Target, 6,7-dimethyl-8-ribityllumazine synthase from Pseudomonadota: MNQSSTNFTPATQRIAFLHATWHQDIVLNCLDGFKKELISRGYDVALIDVISVPGAFEIPLQAKLLAKSGRYSAIAGSALVVDGGIYRHDFVAQTVCNALMQIQLETEVPVVTAVLTPHNFHEHGEHVEYYSHHFIKKGVELANACDQAIQLTEQAKMNLS

Starting minibinder, 63 residues: SEYTPLEQELERLSEQADAYYRQLYEYSQQGVSENAPEVQEVYKKFSAVLEKLKEAQKEWLAQ

Co-folded model of the target and the binder:
């Protein structure tokens, strides 16, 4: 009898959620959307490890260490990158995303990201509120990408082994 | 696959917030003062939509 179906069990999948602490009051709304959507898909929220890093540049090394640990089905990274540092915000975001792509290919652990670079971020209440809501939506999108990446990777490994 | 009424409302409010944010950005790029009556009117509408969006998202997160 040919049993070709995947036995994907969301409830056993461990996920690392990495977030930058810069503007974390906004960025952690991403985690709220992320958790809610994964719960609706059968994931166990107790298996979502939340790791804080100072800024977006610190995400890639931690992602690599976590991916190489063998504990995680996927790594999710989130940050809000605004101008105001030594480097331009679009350069920071692109550098981080490129590094995470390399880590994904090197480790064969899916890495999904929600790193936003707003063009006109002001620290007014309305801008903070707007991006707080926007990051909840990004969290839902990130959860969908995470779930799909895990399933695709597990299926590929199963078929090629 | 079918949006609930709450999810439809969230999408509508989010689209309104996006439009007001974009309008404020355009005024800023044109050098229009934030004190200008037309800019203040958009900020008032933006704030009102954000309040509704906050309540709807809180409800949605709580299920």
């Amino acid at each position: 009898m040919n049993q070709s179906s995947t036995n994907f069990t969301p409830a056993t999948q461990r996920i690392a959620f990495l977030h930058a602490t810069w503007h974390q009051d906004i960025v952690l709304n991403c985690l709220d959307g992320f958790k809610k959507e994964l719960i609706s898909r059968g994931y166990d929220v107790a298996l979502i490890d939340v790791i804080s890093v100072p800024g977006a540049f610190e995400i890639p090394l931690q992602a690599k260490l976590l991916a190489k640990s063998g504990r995680y089905s996927a790594i999710a990274g989130s940050a809000l990158v605004v101008d105001g540092g030594i480097y331009r915000h679009d350069f920071v975001a692109q550098t981080v995303c490129n590094a995470l792509m390399q880590i994904q290919l090197e480790t064969e652990v899916p890495v999904v990201t929600a790193v936003l670079t707003p063009h006109n971020f002001h620290e007014h209440g309305e801008h903070v509120e707007y991006y707080s809501h926007h990051f909840i939506k990004k969290g839902v999108e990130l959860a969908n990408a995470c779930d799909q990446a895990i399933q695709l990777t597990e299926q590929a490994k199963m078929n090629l082994s | 696959s079918e949006y609930t009424p709450l999810e439809q409302e969230l999408e509508r409010l989010s689209e309104q917030a996006d439009a007001y944010y974009r309008q404020l950005y355009e005024y800023s790029q044109q050098g229009v003062s934030e004190n200008a009556p037309e800019v203040q009117e958009v900020y008032k509408k933006f704030s009102a939509v954000l309040e509704k969006l906050k309540e709807a998202q809180k409800e949605w997160l709580a299920q």

The site is mostly helical. One target stretch presents Glu126, His127, Glu129, Tyr130, His133 and Ile136, flanked by a loop carrying Asn120 and another helix carrying Asp32 and Lys36. The binder lays two helices across this surface. All structures and binding outcomes here are computed predictions; none is measured. Each design makes one or two swaps in the baseline, the best binder so far.

We begin with L50S. Binder Leu50, in helix 2, rests against target Glu126, Glu129 and Tyr130. The design is predicted to underperform the baseline by a wide margin. No reliable pose emerges, probably because serine is too small and polar to cover the tyrosine ring and the carbon stems of the glutamates. Leu50 stays.

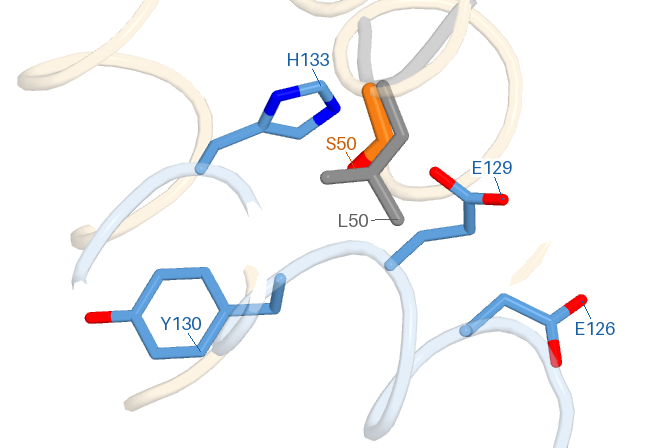
L50S overlaid on the earlier pose, with the old side chain gray, the new one orange, and target Glu126, Glu129, Tyr130 and His133 blue. The close-ups each come from a single predicted structure, whose polar contacts are dashed; the text goes by what most predictions agree on, which may be fewer bonds.

Y21M changes a helix 1 tyrosine that contacts target His127, Tyr130 and Tyr131 and hydrogen-bonds to Tyr131 and the Asn120 backbone. In the model, the variant behaves as an improved binder and becomes the baseline. Met21 keeps only the packing against His127 and Tyr130. A flexible nonpolar chain may fit these rings well enough to outweigh the lost hydrogen bonds, whose net value is often small because they replace bonds to water.

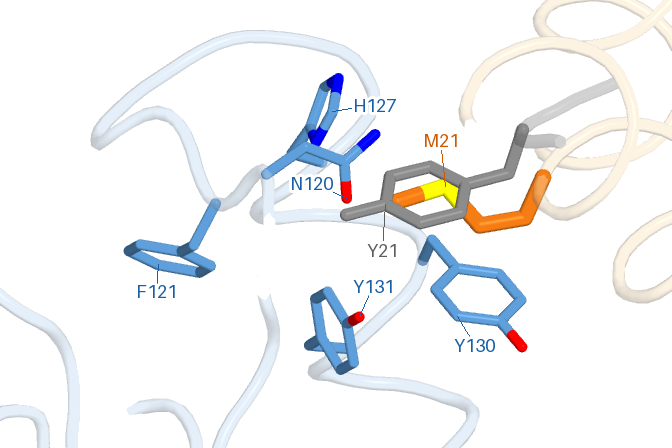
Y21M beside target Asn120, His127, Tyr130 and Tyr131.

Next, Y25W is paired with L53A. Binder Tyr25 in helix 1 touches target Asn120, and binder Leu53 in helix 2 touches target His133. Predicted binding strength is far lower than for the baseline, so neither swap is kept. The binder cannot be placed with confidence. Tryptophan may crowd the target loop, or alanine may leave a gap; the pair does not tell us which.

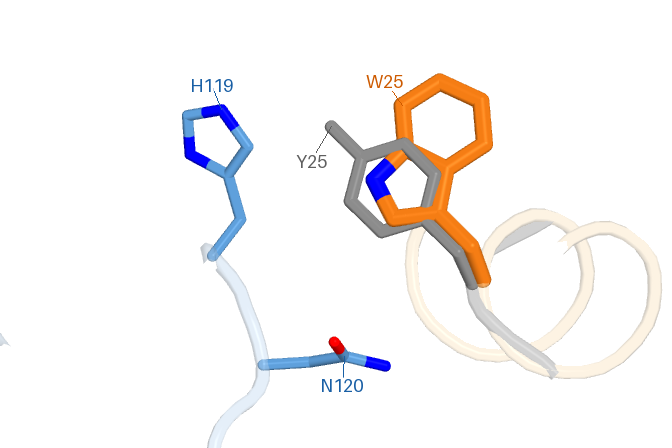
Y25W overlaid on the earlier pose near target His119 and Asn120.

K54R alters a helix 2 lysine lying against target His133. This design is predicted to outperform the baseline, and we carry it forward. Arg54 retains that contact and adds a salt bridge to target Glu129, although binder Ser47 loses its hydrogen bond to target Glu126. Since the charge is unchanged, arginine's longer reach and broader charged group likely explain the gain.

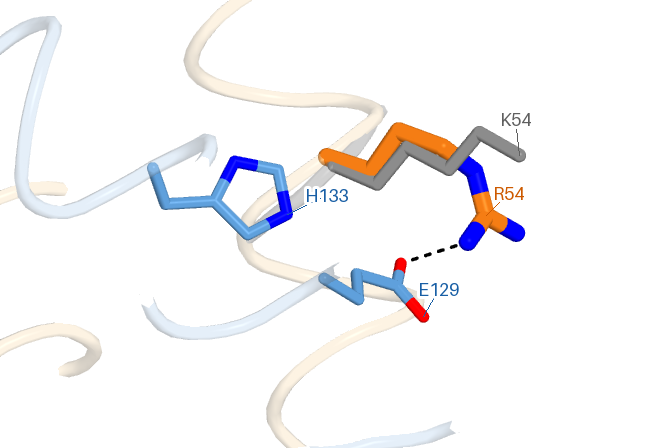
K54R with target Glu129 and His133.

In D18M, we replace a helix 1 aspartate that hydrogen-bonds to target Tyr130. The variant is modelled as a severely compromised binder and is dropped. It has no dependable pose, which suggests that the tyrosine hydroxyl needs a well-placed acceptor, a role methionine fills poorly.

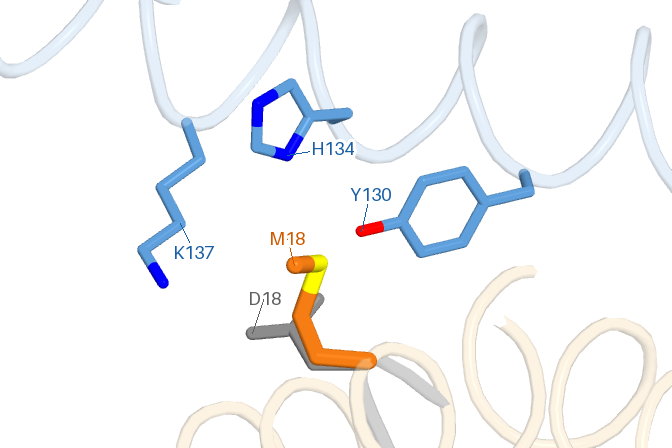
D18M on the earlier pose, with target Tyr130, His134 and Lys137.

Q57Y and L61F come together near the end of helix 2. Binder Gln57 touches target His133 and Ile136, hydrogen-bonding to the histidine's side chain and backbone, while binder Leu61 touches target Asp32 and Lys36. Computed binding strength is far higher than for the baseline, and both swaps are adopted. Tyr57 keeps the packing without the hydrogen bonds, Phe61 adds Ile136 to the leucine's contacts, and binder Ser47 regains its bond to target Glu126. The rings plausibly cover the nonpolar surface around Ile136 more fully, but we cannot credit either alone.

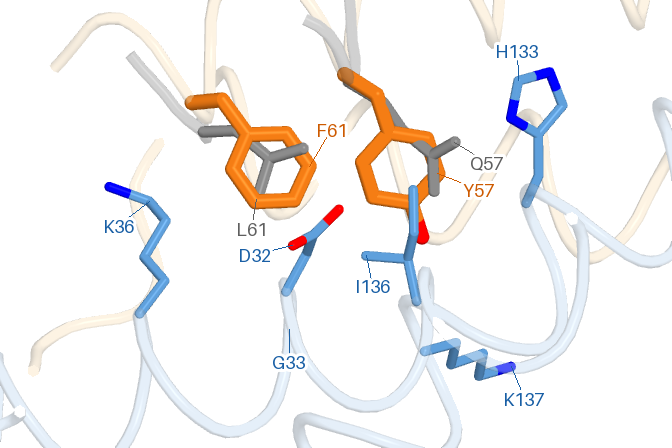
Q57Y and L61F with target Asp32, Lys36, His133 and Ile136.

Now take L50F with R54K. Binder Leu50 covers target Glu126, Glu129 and Tyr130, and binder Arg54 pairs with Glu129 while touching His133. The design is predicted to fall far short of the baseline, which stands. The pose changes: Phe50 meets the target's Phe57, Phe91, Val92 and Thr95, and Lys54 also meets Thr95. Perhaps the ring is too bulky for the original site, with the lost salt bridge adding to the cost. New contacts alone are no evidence of improvement.

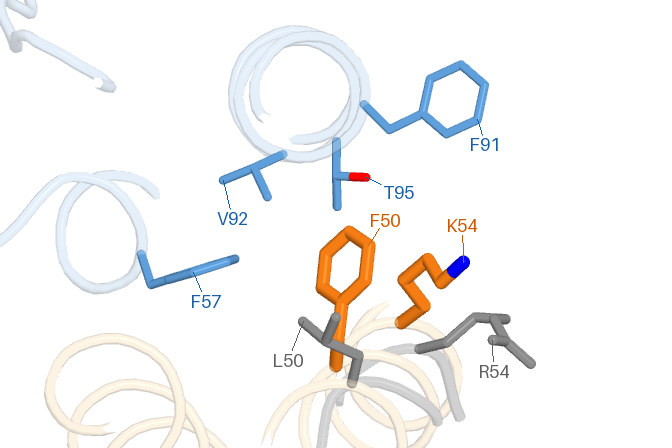
L50F and R54K near target Phe57, Phe91, Val92 and Thr95, with the old binder overlaid on the variant's pose.

L10I concerns a helix 1 leucine with no persistent target contact. The variant behaves computationally as roughly the baseline's equal. Isoleucine makes no lasting contact either, so a similar side chain away from the interface presumably changes little. We keep Leu10.

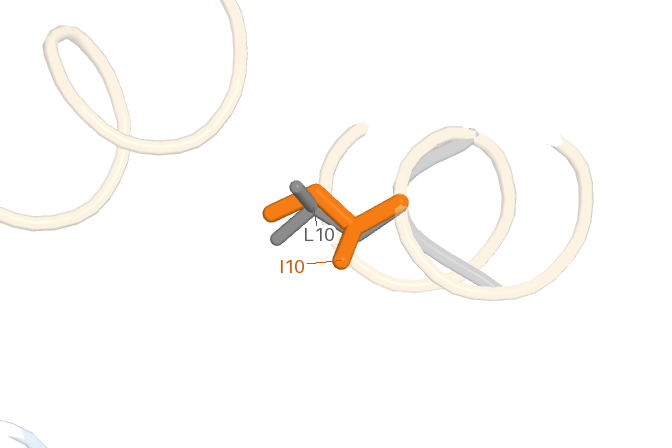
L10I, with no target residue close enough to draw.

E11Y and Y57E involve both helices. In the baseline, binder Glu11 forms a salt bridge with target Lys137, and binder Tyr57 lies over target His133 and Ile136. Expected binding strength is much lower, and the pair is discarded. Tyr11 finds no steady partner, while Glu57 touches and hydrogen-bonds to His133 but leaves Ile136. Binder Asp18 picks up a salt bridge to Lys137, apparently too little to offset the losses.

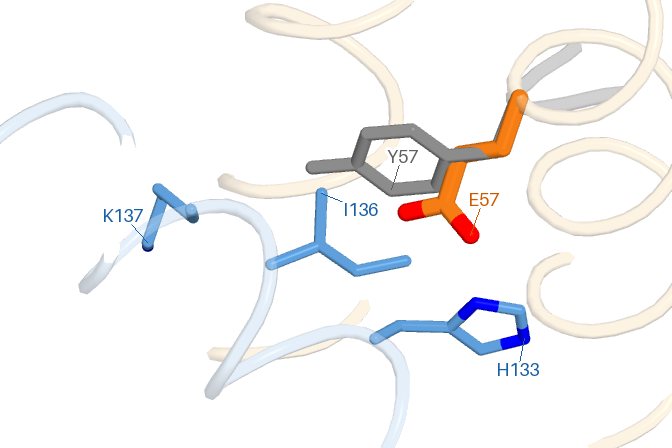
Y57E with target His133, Ile136 and Lys137.

E34P accompanies L50D. Glu34, in the binder's loop, hydrogen-bonds to target His122, while binder Leu50 sits against target Glu126, Glu129 and Tyr130. The prediction puts this design far below the baseline, with no trustworthy pose, and we keep neither swap. Aspartate likely sacrifices packing and repels the target glutamates, though proline may also disturb the loop.

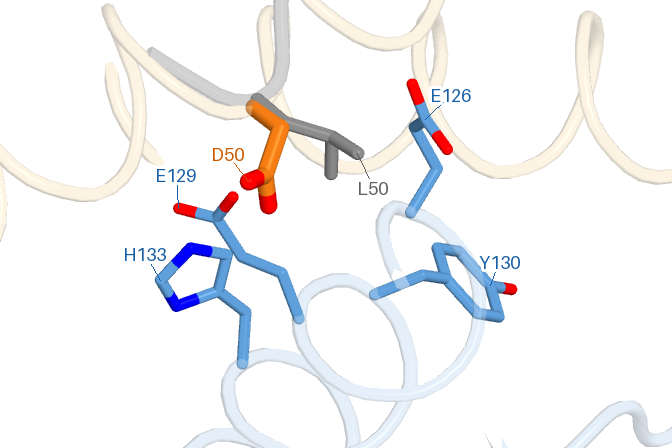
L50D on the earlier pose, among target Glu126, Glu129, Tyr130 and His133.

D18E lengthens by one carbon the binder side chain that hydrogen-bonds to target Tyr130. The variant is modelled as a weaker binder, so Asp18 remains. Glu18 only grazes Tyr130, although binder Met21 gains contact with target Tyr131. Together with D18M, this suggests that the position needs both an acceptor and the proper length.

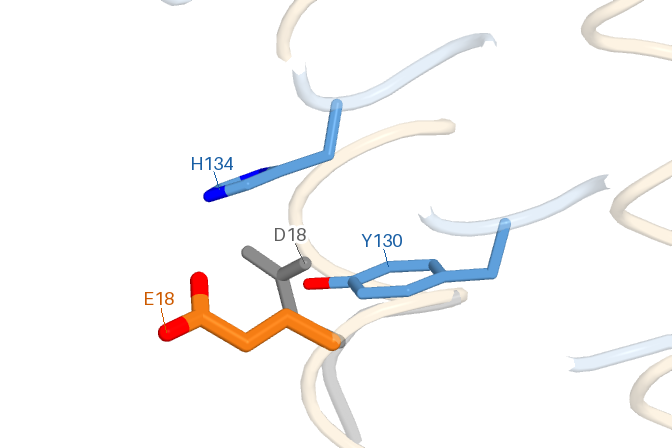
D18E beside target Tyr130 and His134.

E11Q and F61Q introduce glutamines where binder Glu11 pairs with target Lys137 and binder Phe61 covers target Asp32, Lys36 and Ile136. Predicted binding strength is far below the baseline's, and we set the design aside. Its placement is uncertain. One swap removes a charge and the other a nonpolar ring, and either loss could be responsible.

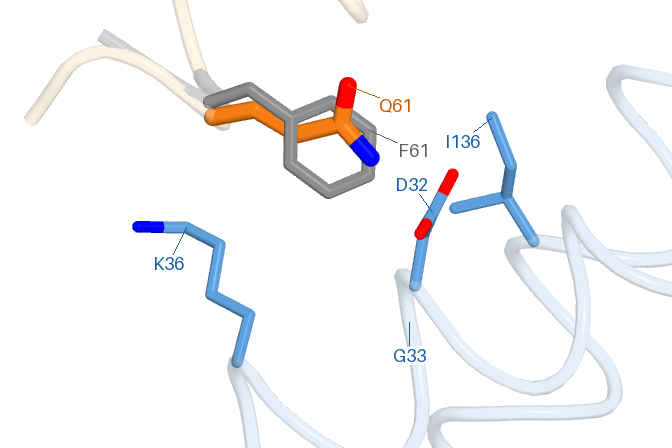
F61Q on the earlier pose, near target Asp32, Gly33, Lys36 and Ile136.

Consider A17G, at a helix 1 alanine whose methyl group meets target Tyr130. The design is predicted to underperform the baseline and is not retained. Gly17 hardly reaches the ring, while binder Met21 gains contact with target Tyr131. The missing methyl probably costs packing, and glycine may also loosen the helix.

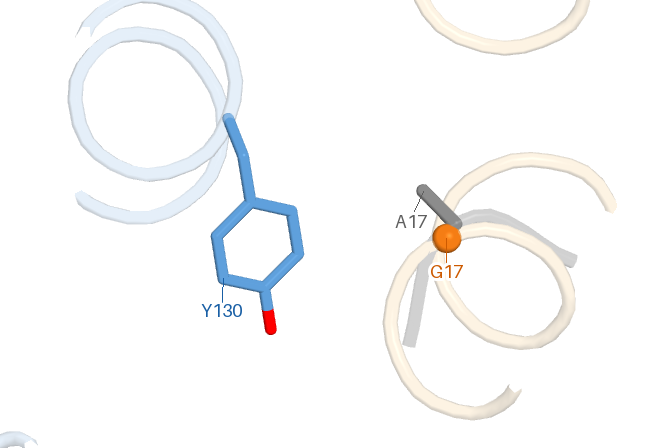
A17G next to target Tyr130.

Y43L and F61A both lie in helix 2. Binder Tyr43 touches target Glu126 and His127 and hydrogen-bonds to the latter; binder Phe61 rests on target Asp32, Lys36 and Ile136. In prediction, the variant is a greatly weakened binder without a credible pose, so both rings stay. The smaller side chains may leave gaps at both ends of this helix's contact surface, but their effects cannot be separated.

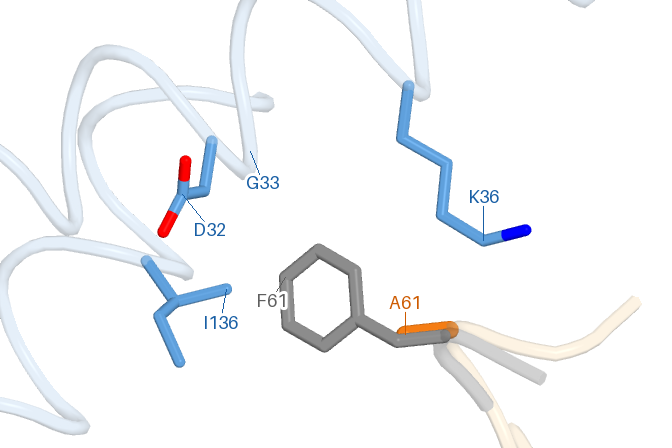
F61A on the earlier pose, with target Asp32, Gly33, Lys36 and Ile136.

Y57I changes only the binder tyrosine that covers target His133 and Ile136. Computed binding strength is lower than for the baseline, and Tyr57 is kept. Isoleucine touches the same residues, so the contacts do not explain the difference. A flat ring may simply fit the histidine better.

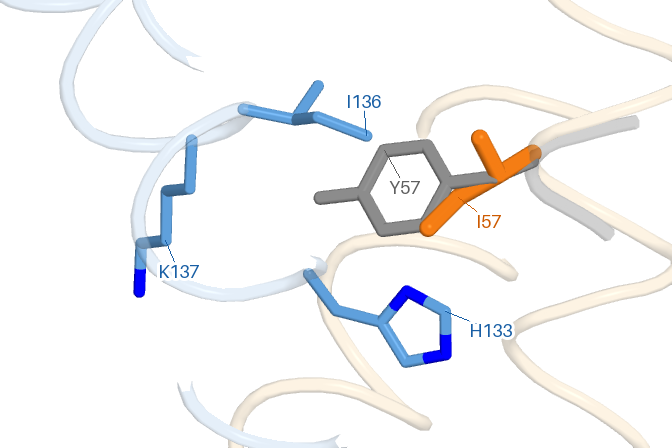
Y57I beside target His133, Ile136 and Lys137.

E11Y now appears with L50K. Binder Glu11 bridges to target Lys137, and binder Leu50 contacts target Glu126, Glu129 and Tyr130. The design is expected to underperform the baseline heavily and is dropped. Although lysine might seem suited to the nearby glutamates, no convincing pose results. Leucine's nonpolar fit may matter more than charge pairing, but the loss of Glu11 clouds that inference.

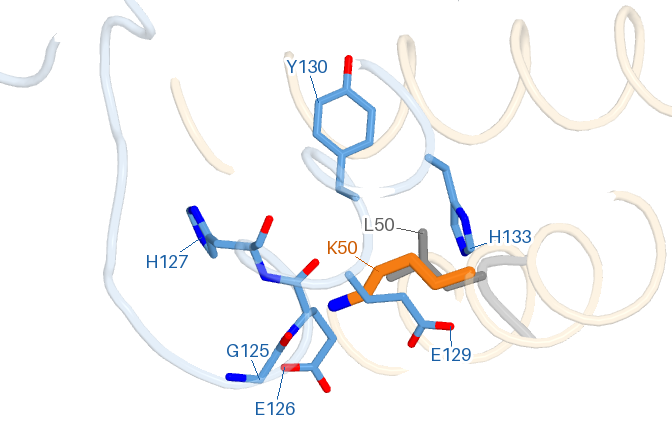
L50K on the earlier pose, near target Glu126, Glu129, Tyr130 and His133.

A17I enlarges the binder alanine that sits against target Tyr130. The variant is modelled as a much poorer binder, with no well-defined placement, and Ala17 stays. Branched isoleucine probably crowds the ring. Read alongside A17G, this suggests a space about the size of a methyl group.

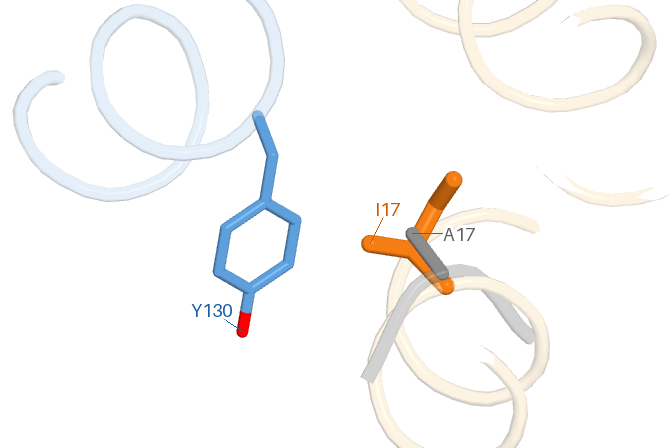
A17I on the earlier pose, beside target Tyr130.

M21P is combined with R54K. Binder Met21 lies against target His127 and Tyr130, and binder Arg54 engages target Glu129 and His133. Predicted binding strength is far lower, leaving the baseline unchanged. No pose can be trusted. Proline lacks a backbone NH and likely disrupts helix 1, while lysine undoes an earlier favorable swap.

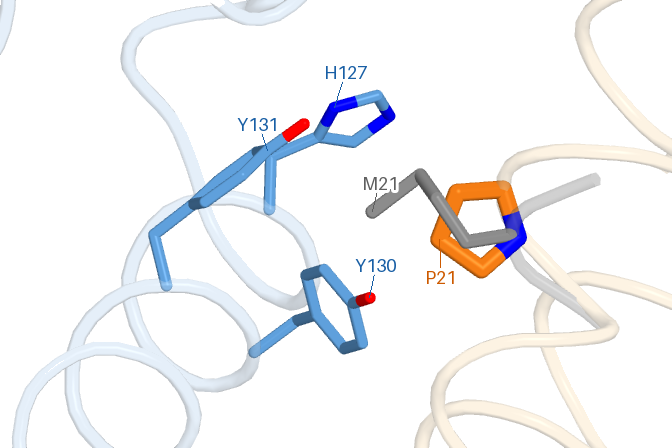
M21P on the earlier pose, with target His127, Tyr130 and Tyr131.

Y57L puts leucine where binder Tyr57 meets target His133 and Ile136. The design is predicted to underperform the baseline, so the tyrosine remains. Leu57 keeps both partners, and again the contacts offer no explanation. Because leucine suits helices well, the result it shares with isoleucine hints at a preference for tyrosine's size or aromatic face.

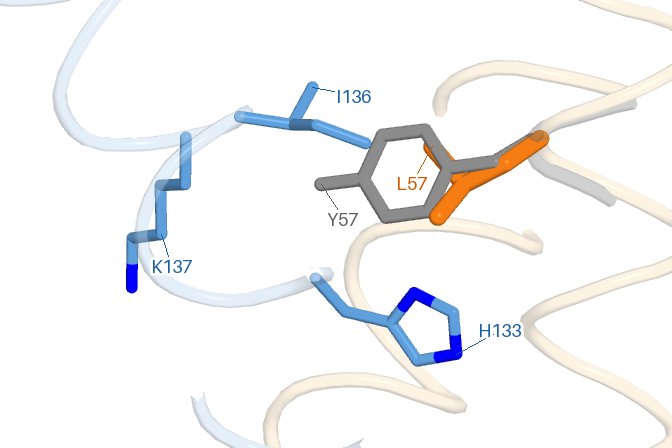
Y57L with target His133, Ile136 and Lys137.

The best design overall carries Y21M, K54R, Q57Y and L61F. It has a confidently modelled interface and is predicted to bind far better than the starting minibinder.

Final sequence: SEYTPLEQELERLSEQADAYMRQLYEYSQQGVSENAPEVQEVYKKFSAVLEKLREAYKEWFAQ

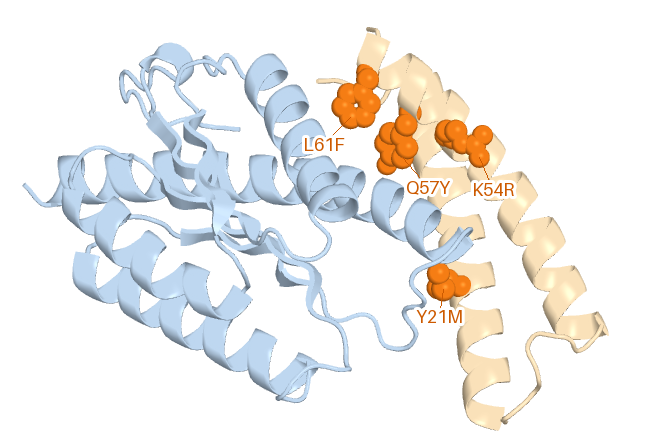
The whole final complex, with the target pale blue, the binder pale orange, and side chains that differ from the start as orange spheres.

What does this target want from a binder? The predictions favor a close fit around target Tyr130: a methyl group at binder position 17, a short hydrogen-bond acceptor at 18, flexible methionine at 21 and a medium-sized nonpolar leucine at 50. They also favor arginine at binder position 54 to reach target Glu129, and aromatic rings at 57 and 61 over target His133, Ile136, Asp32 and Lys36. Binder Glu11, Tyr25, Glu34, Tyr43 and Leu53 add contacts but, like position 61, are changed only in pairs, so their individual worth is uncertain. Binder Phe46, Ser47 and Trp60 also touch the target and remain untested.

The predictions argue against shrinking or enlarging binder Ala17, lengthening Asp18, or trading Tyr57 for an aliphatic chain. They disfavor serine at binder position 50 and, on the less direct evidence of paired swaps, charge or extra bulk there and proline within helix 1. Across this site they tend to reward side chains that match the surface, even at the cost of some hydrogen bonds.